Q: Which surface does the binder cover? The target is a P27 family phage terminase small subunit from Bradyrhizobium: MTTQTYKPPKHLSKDAAAFFSGAVAEYEFEPHHIILLTKACEAYDRAEDARKVIAKEGMTYQDRFGSPRAHPAVGIERDSRIGMARLFRELGLDIGEAASGRPPALPANRR

The starting design is an 80-residue minibinder: GSESFGEIFRALYREAAERGNPRALALLRLFFMLERMFRKFLDTAEEQGDDEEVIEEIREIFERIRRNFFRVVRRELRRR

The predicted pose of the binder on its target:
Amino acid sequence: MTTQTYKPPKHLSKDAAAFFSGAVAEYEFEPHHIILLTKACEAYDRAEDARKVIAKEGMTYQDRFGSPRAHPAVGIERDSRIGMARLFRELGLDIGEAASGRPPALPANRR
Amino acid sequence: GSESFGEIFRALYREAAERGNPRALALLRLFFMLERMFRKFLDTAEEQGDDEEVIEEIREIFERIRRNFFRVVRRELRRR
């Protein structure tokens, strides 16, 4: 049987890489599934990185005139959070086997 | 009776371990990681005052994913 072994991209965080690895171990992903999984993992990492920036630097910063402005990481965190959820929906984890955009199959290889 | 999500998860995990079903255990571990990702994001969204419609969209997506995962795990447990 031809198999495609997928390793987590090196740029993923430890937590995202662990999820990626667990997913590809249990599901038979097609190449388009791998693209969606990768982007969902990247969105997770981007949201976490932004959240840590906000925790350290706060929700606002002062511009060059001394006026408070929303920290750019706030929008990044919010967009990445929604993006991850929508990417997992697009991957098909929420609809099982019923839709035209089929979710990844569990391996049927057994006795 | 009504069981919390955590109670259902732990019951399925215990059953999978008692039956020695490694596929069900692996799926439950994968789902646990995903649940933690979504819970963290929902907590952050509420903490930062996101639009309620966006929070509900994230919650709805995860609830459907959760339901599908429990169905898949129960199917695996019926196989052995």
């Amino acid at each position: 049987m031809t198999t495609q072994t997928y390793k987590p991209p090196k740029h993923l965080s430890k937590d995202a890489a662990a999820f990626f690895s667990g997913a590809v171990a249990e599901y038979e992903f097609e190449p388009h599934h791998i693209i969606l999984l990768t982007k969902a993992c990247e969105a997770y990492d981007r949201a976490e990185d932004a959240r840590k920036v906000i925790a350290k630097e706060g929700m606002t910063y002062q511009d060059r005139f001394g006026s408070p402005r929303a920290h750019p990481a706030v929008g990044i965190e919010r967009d990445s959070r929604i993006g991850m959820a929508r990417l997992f929906r697009e991957l098909g984890l929420d609809i099982g086997e019923a839709a035209s955009g089929r979710p990844p199959a569990l391996p049927a290889n057994r006795r | 009776g009504s069981e919390s999500f955590g109670e259902i998860f732990r019951a399925l995990y215990r059953e999978a371990a008692e039956r020695g079903n490694p596929r069900a255990l692996a799926l439950l571990r994968l789902f646990f990681m995903l649940e933690r990702m979504f819970r963290k994001f929902l907590d952050t969204a509420e903490e930062q005052g996101d639009d309620e419609e966006v929070i509900e969209e994230i919650r709805e997506i995860f609830e459907r994913i959760r339901r599908n995962f429990f169905r898949v795990v129960r199917r695996e447990l019926r196989r052995r």

A: Its second and third helices cover a hydrophobic patch around the target's Phe19, Tyr44, Met84 and Phe88, bordered by charges such as Glu26, Arg81 and Glu97. All structures and binding outcomes here are computed, not measured.

Q: Each trial alters the reference, the best design so far. Substituted residues are the binder's, their partners the target's. Arg23 forms a salt bridge with Glu26, and Leu34 touches Phe19 and Phe88. Does Arg23→Ile/Leu34→Met gain or lose affinity?

A: It loses predicted affinity. Met34 keeps both partners, while Ile23 trades the salt bridge for contact with Arg110. Either substitution could be responsible.

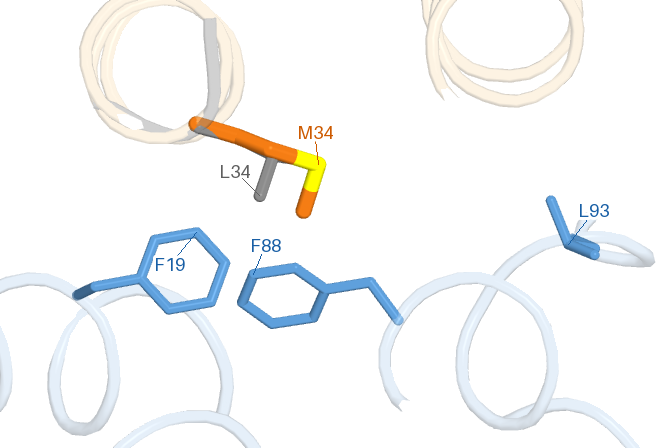
Leu34→Met beside target Phe19, Phe88 and Leu93, with old side chains gray, new ones orange and target residues blue. Throughout, dashed lines are the polar contacts of just the one model drawn; some don't hold up in repeat predictions, and the text doesn't count them.

Q: Ala45 rests against Arg81, and Phe69 grazes Tyr27. What does Ala45→Tyr/Phe69→Leu do to the interaction?

A: It loosens it greatly in the prediction, leaving no reliable pose. Tyrosine may be too large beside Arg81.

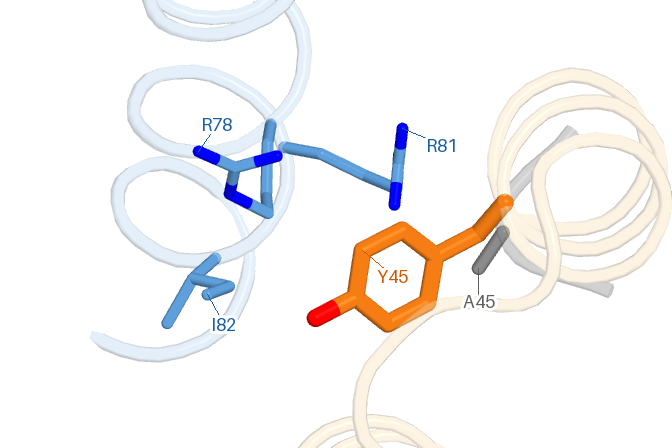
Ala45→Tyr, overlaid on the reference pose, near target Arg78, Arg81 and Ile82.

Q: Arg23 pairs with Glu26, and Glu57 with Arg86 and Arg89. Thr44 skims Arg51, Glu77 and Arg81; Glu76 has no steady partner. Would you keep Arg23→Gln/Thr44→Glu/Glu57→Val/Glu76→Gln?

A: Predicted binding hardly shifts, so the reference stays. Glu44 pairs with Arg51 but nears Glu48 and Glu77, while Gln23 and Val57 give up their salt bridges. Gains and losses may cancel.

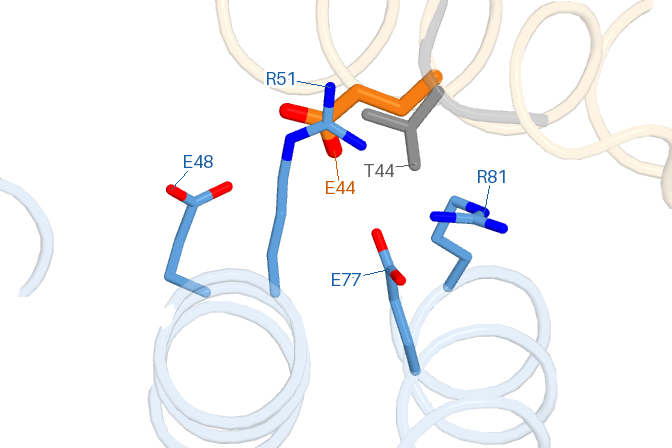
Thr44→Glu among target Glu48, Arg51, Glu77 and Arg81.

Q: Met37 touches Phe19, Tyr44 and Met84; Phe41 touches Tyr44, Ala47, Arg81 and Met84. How does Met37→Phe/Phe41→Val affect binding strength?

A: Predicted strength increases, making this the reference. Phe37 also reaches Asp15 and Phe88, while Val41 retains Arg81 and Met84. The ring probably fills the aromatic patch better, with valine making room.

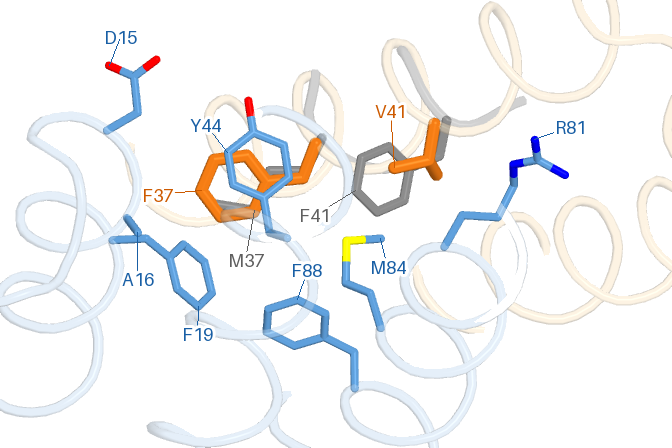
Met37→Phe/Phe41→Val with target Phe19, Tyr44, Arg81, Met84 and Phe88.

Q: Phe37 now spans that patch, and Phe69 meets Leu93 and Asp94. Does Phe37→Val/Phe69→Met gain or lose affinity?

A: It loses much predicted affinity, and the binder shifts. Val37 retains only Tyr44 and Met84, and Met69 has no lasting contact. Valine seems too short, though both rings go at once.

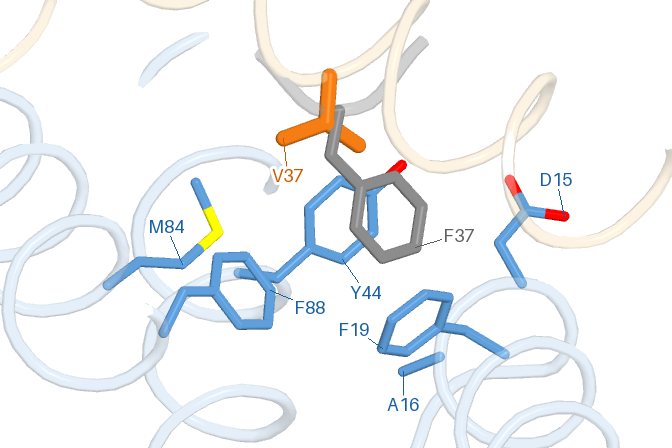
Phe37→Val near target Phe19, Tyr44, Met84 and Phe88.

Q: Arg23 meets Glu26 and Leu106, Phe37 the aromatic patch, Ala45 Arg81, and Phe69 Leu93 and Asp94. What does Arg23→Val/Phe37→Asn/Ala45→Asp/Phe69→Tyr do?

A: The modelled interaction loosens severely, with no dependable placement. Burying polar asparagine among aromatic rings is one plausible cost.

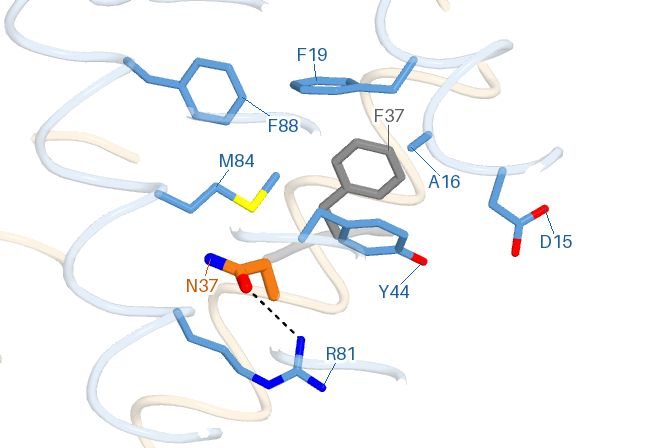
Phe37→Asn near target Phe19, Tyr44, Met84 and Phe88.

Q: Leu27 touches Glu26, Tyr27 and Leu106; Ile58 touches Arg81, Ile82 and Ala85. Keep or drop Leu27→Pro/Ile58→Arg?

A: Drop it; predicted binding suffers badly and the pose is uncertain. Proline likely disrupts the helix, and arginine brings positive charge beside Arg81.

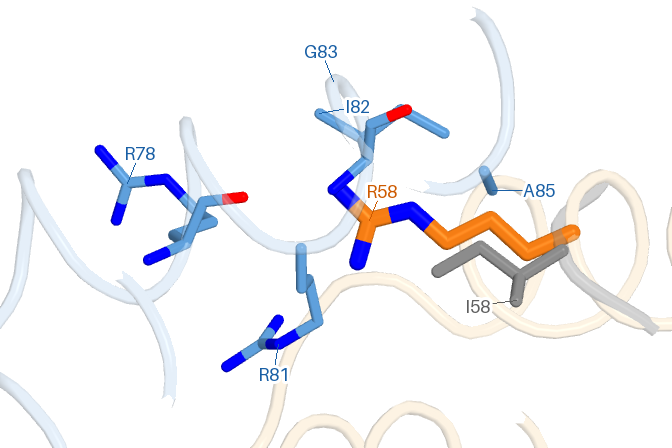
Ile58→Arg, overlaid on the reference pose, near target Arg81, Ile82 and Ala85.

Q: Leu27 has those same partners, and Leu34 meets Phe19 and Phe88. How does Leu27→Tyr/Leu34→Ile affect binding strength?

A: Predicted strength falls sharply, and the pose moves. The binder's Tyr27 meets the target's Tyr27 and Ile95, while Ile34 loses Phe19. Branching near the backbone may fit poorly at 34.

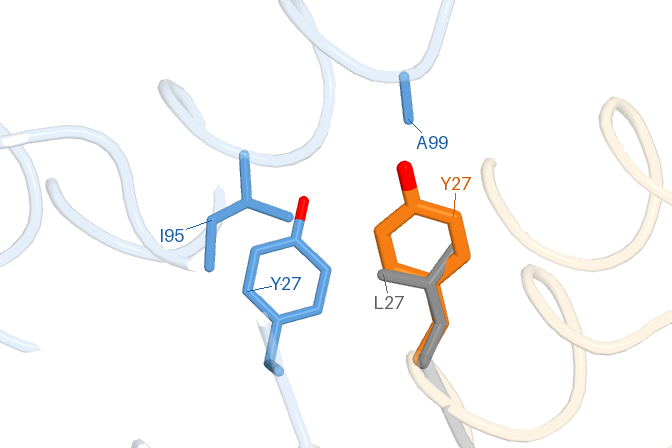
Leu27→Tyr near target Tyr27, Ile95 and Ala99, with the old binder overlaid on the new pose.

Q: Met33 touches Ala18 and Phe19, Leu34 Phe19 and Phe88, and Phe38 Met84, Ala85 and Phe88. Glu57 meets Ile82, Arg86 and Arg89. Does Met33→Gln/Leu34→Met/Phe38→Lys/Glu57→Phe gain affinity or lose it?

A: It loses affinity in the prediction. Gln33 keeps only Phe19, Met34 holds its partners, Lys38 disengages, and Phe57 lies against the arginines without salt bridges. Lost hydrophobic contact at 38 is a likely contributor.

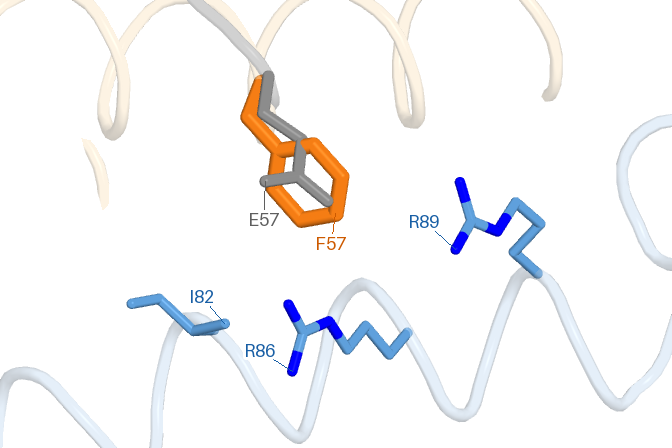
Glu57→Phe beside target Ile82, Arg86 and Arg89.

Q: Leu30 lies against Phe19, Gly22 and Ala23; Asp50 touches Arg78 and pairs with Arg81. What does Leu30→Phe/Asp50→Leu do?

A: It greatly loosens the predicted interaction and displaces the binder. Phe30 keeps only Phe19, and Leu50 meets Met59 instead. Crowding and the lost salt bridge could both matter.

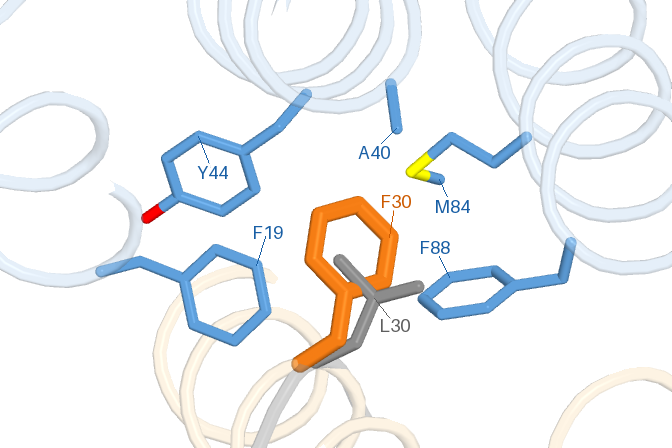
Leu30→Phe near target Phe19, Tyr44 and Phe88, with the old binder overlaid on the new pose.

Q: Leu34 contacts Phe19 and Phe88, and Arg36 brushes Asp15. Would you keep Leu34→Val/Arg36→Lys?

A: No; predicted binding suffers heavily. Lys36 has no steady partner. As with isoleucine, Val34 loses Phe19 and the pose shifts, suggesting that leucine's shape matters.

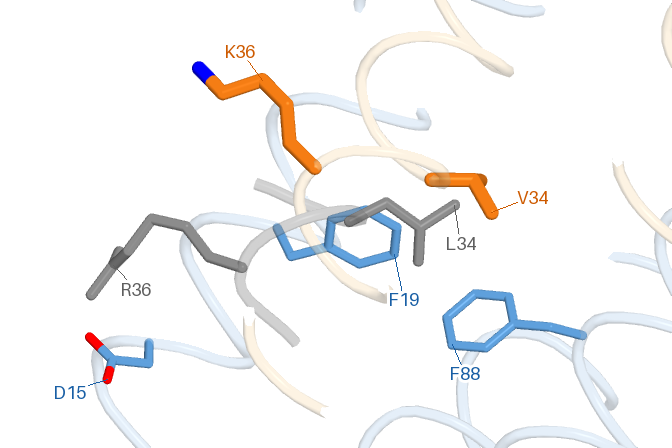
Leu34→Val/Arg36→Lys with target Asp15, Phe19 and Phe88.

Q: Thr44 touches Arg51 and Glu77, Ile65 touches Phe88 and Asp94, Asn68 hydrogen-bonds to Asp94, and Val73 has no regular partner. How does Thr44→Ser/Ile65→Leu/Asn68→Arg/Val73→Ile affect binding strength?

A: Predicted strength is essentially unaffected, so the reference stands. Ser44 hydrogen-bonds to Glu77 and Arg81, and Leu65 meets Phe88 and Gly92, perhaps offsetting the bond that Arg68 loses.

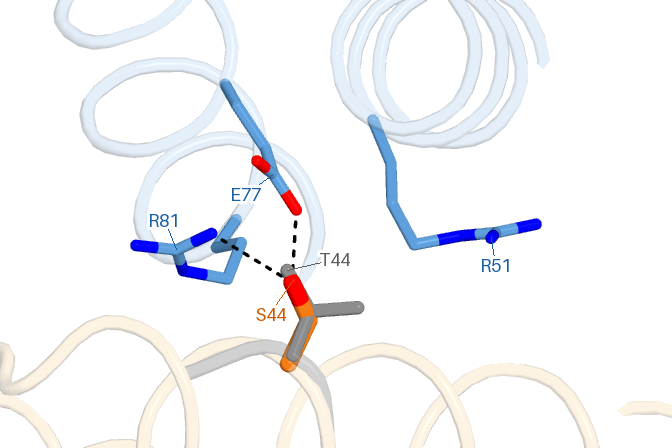
Thr44→Ser beside target Arg51, Glu77 and Arg81.

Q: Phe37 covers the aromatic patch, and Val41 meets Arg81 and Met84. Does Phe37→Met/Val41→Trp gain or lose affinity?

A: The predicted loss is large. Trp41 hydrogen-bonds to Arg81's backbone, but both new residues lose Met84, as does the binder's Phe38. Tryptophan may wedge the surfaces apart.

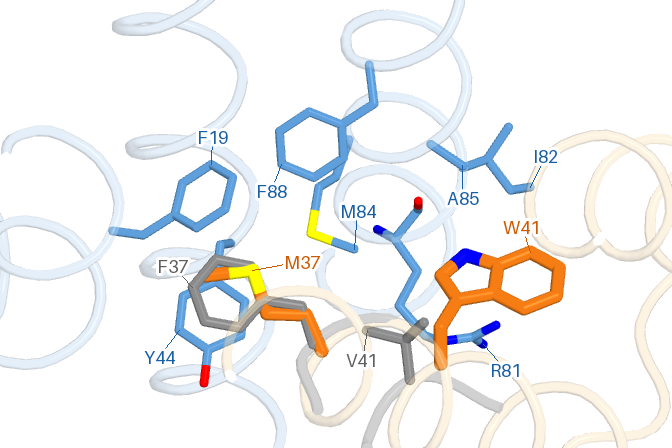
Phe37→Met/Val41→Trp with target Phe19, Tyr44, Arg81, Met84 and Phe88.

Q: Arg23 and Ala26 contact Glu26; Ile58 meets Arg81, Ile82 and Ala85; Ile61 meets Ala85, Arg86 and Arg89. What does Arg23→Ile/Ala26→Arg/Ile58→Asn/Ile61→Tyr do?

A: The predicted interaction loosens drastically, and no convincing pose emerges. Replacing both isoleucines plausibly spoils the close fit around Ala85.

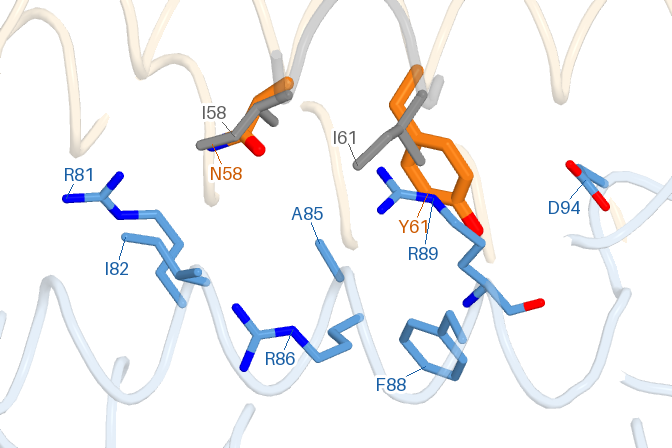
Ile58→Asn/Ile61→Tyr near target Arg81, Ile82, Ala85, Arg86 and Arg89.

Q: Thr44 sits against Arg51 and Glu77, and Ile65 against Phe88 and Asp94. Keep or drop Thr44→Ser/Ile65→Leu on their own?

A: Either way, predicted binding barely moves, and the reference stays. Ser44 again bonds to Glu77 and Arg81, while Leu65 touches only Asp94. Those bonds may merely replace ones to water.

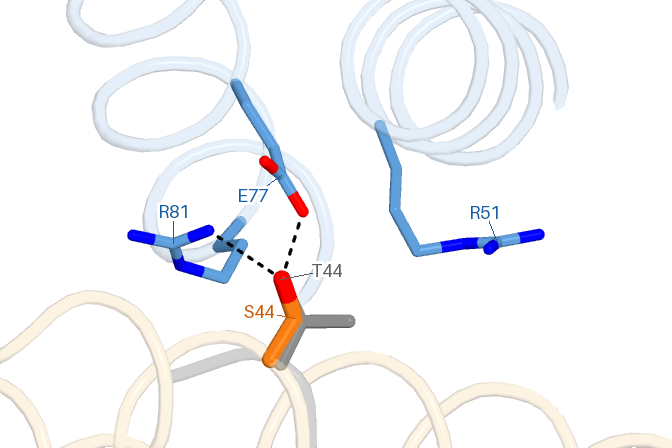
Thr44→Ser with target Arg51, Glu77 and Arg81.

Q: Glu3 has no stable contact, and Lys40 hydrogen-bonds to Tyr44. How does Glu3→Asp/Lys40→Arg affect binding strength?

A: Predicted strength holds, as does the reference. Arg40 trades the hydrogen bond for a salt bridge with Glu48 but approaches Arg51, so attraction and repulsion may balance.

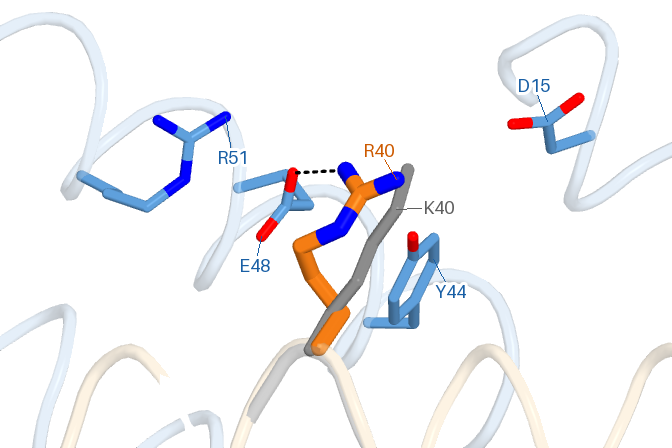
Lys40→Arg near target Tyr44, Glu48 and Arg51.

Q: Leu27 touches Glu26, Tyr27 and Leu106, Leu28 nothing steadily, and Ile65 Phe88 and Asp94. Val72 grazes Asp94 and Leu106. Does Leu27→Phe/Leu28→Val/Ile65→Leu/Val72→Arg gain or lose affinity?

A: It gains predicted affinity and becomes the reference. Phe27 retains Glu26 and Tyr27, Leu65 meets Phe88 and Gly92, and Arg72 pairs with Glu97 and hydrogen-bonds to Ile95's backbone. Arginine suits that acidic loop, though no substitution is isolated.

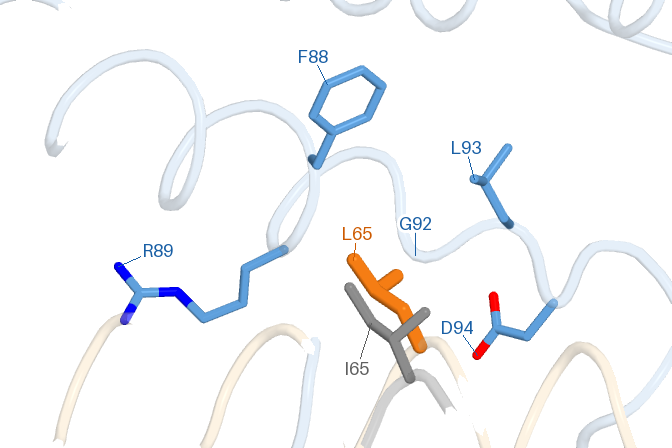
Ile65→Leu near target Phe88, Gly92 and Asp94.

Q: Ala45 touches Arg81, and Leu65 touches Phe88 and Gly92. What does Ala45→Gln/Leu65→Phe do?

A: The modelled interaction loosens greatly, and the binder moves. Gln45 only skims Arg78 and Ile82, and Phe65 finds no steady partner. Either may be too bulky.

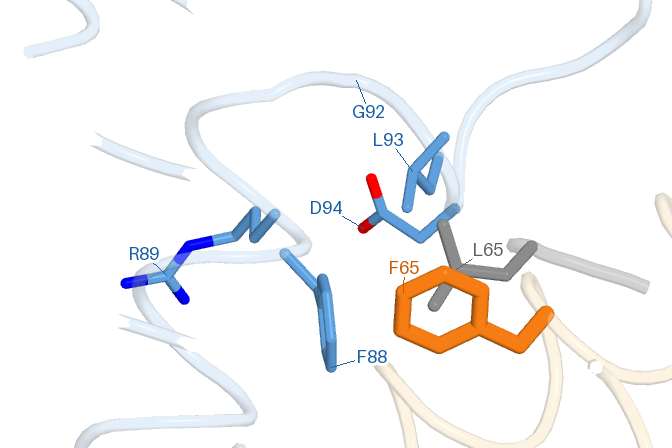
Leu65→Phe near target Phe88, Gly92 and Asp94.

Q: Phe37 meets Asp15 and the aromatic patch, Lys40 pairs with Glu48, Val54 touches Ile82, and Asn68 contacts Gly92's backbone and Asp94. Would you keep Phe37→Met/Lys40→Asn/Val54→Glu/Asn68→Lys?

A: Predicted binding stays about level, so the reference remains. Met37 keeps the aromatic partners, Asn40 bonds to Tyr44, Glu54 makes little contact, and Lys68 pairs with Asp94. Methionine seems tolerable here, pointing to tryptophan in the Phe37→Met/Val41→Trp loss.

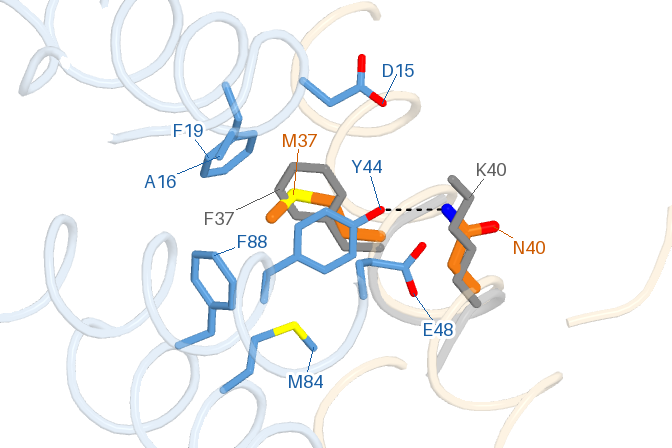
Phe37→Met/Lys40→Asn with target Phe19, Tyr44, Glu48 and Phe88.

Q: Which design is best overall?

A: The one carrying Leu27→Phe/Leu28→Val/Met37→Phe/Phe41→Val/Ile65→Leu/Val72→Arg, predicted to bind far better than the start: GSESFGEIFRALYREAAERGNPRALAFVRLFFMLERFFRKVLDTAEEQGDDEEVIEEIREIFERLRRNFFRRVRRELRRR

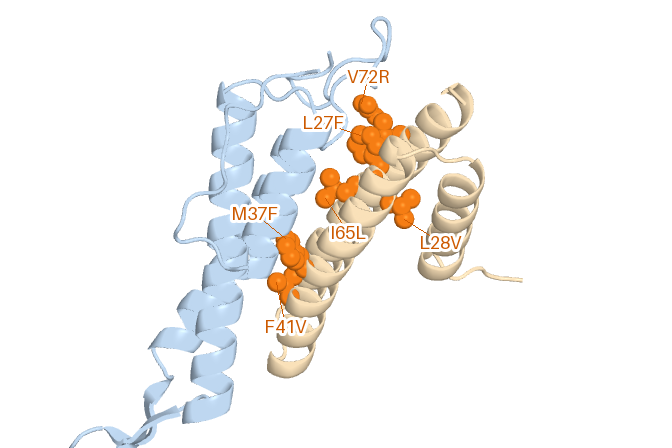
The final complex, with the target pale blue, the binder pale orange and side chains differing from the start as orange spheres.

Q: What does this target want from a binder?

A: The predictions favor a fitted hydrophobic core: binder Leu30, Leu34, Phe38 and phenylalanine or methionine at 37 over the target's Phe19 and Phe88, compact Val41 and Ala45 beside its Arg81, and Ile58 and Ile61 around its Ala85. Phe27 and leucine or isoleucine at 65 suit the edges. At the rim, they favor complementary charges: binder Asp50 against Arg81, and Arg72 and Arg75 against Glu97. Binder positions 40, 44 and 68 appear flexible.

They disfavor bulk at binder positions 30, 41 and 45, beta-branched residues at 34, small or polar ones at 37, polar ones at 38 and 58, and proline within a helix. Every trial combines substitutions, so these individual preferences remain inferences.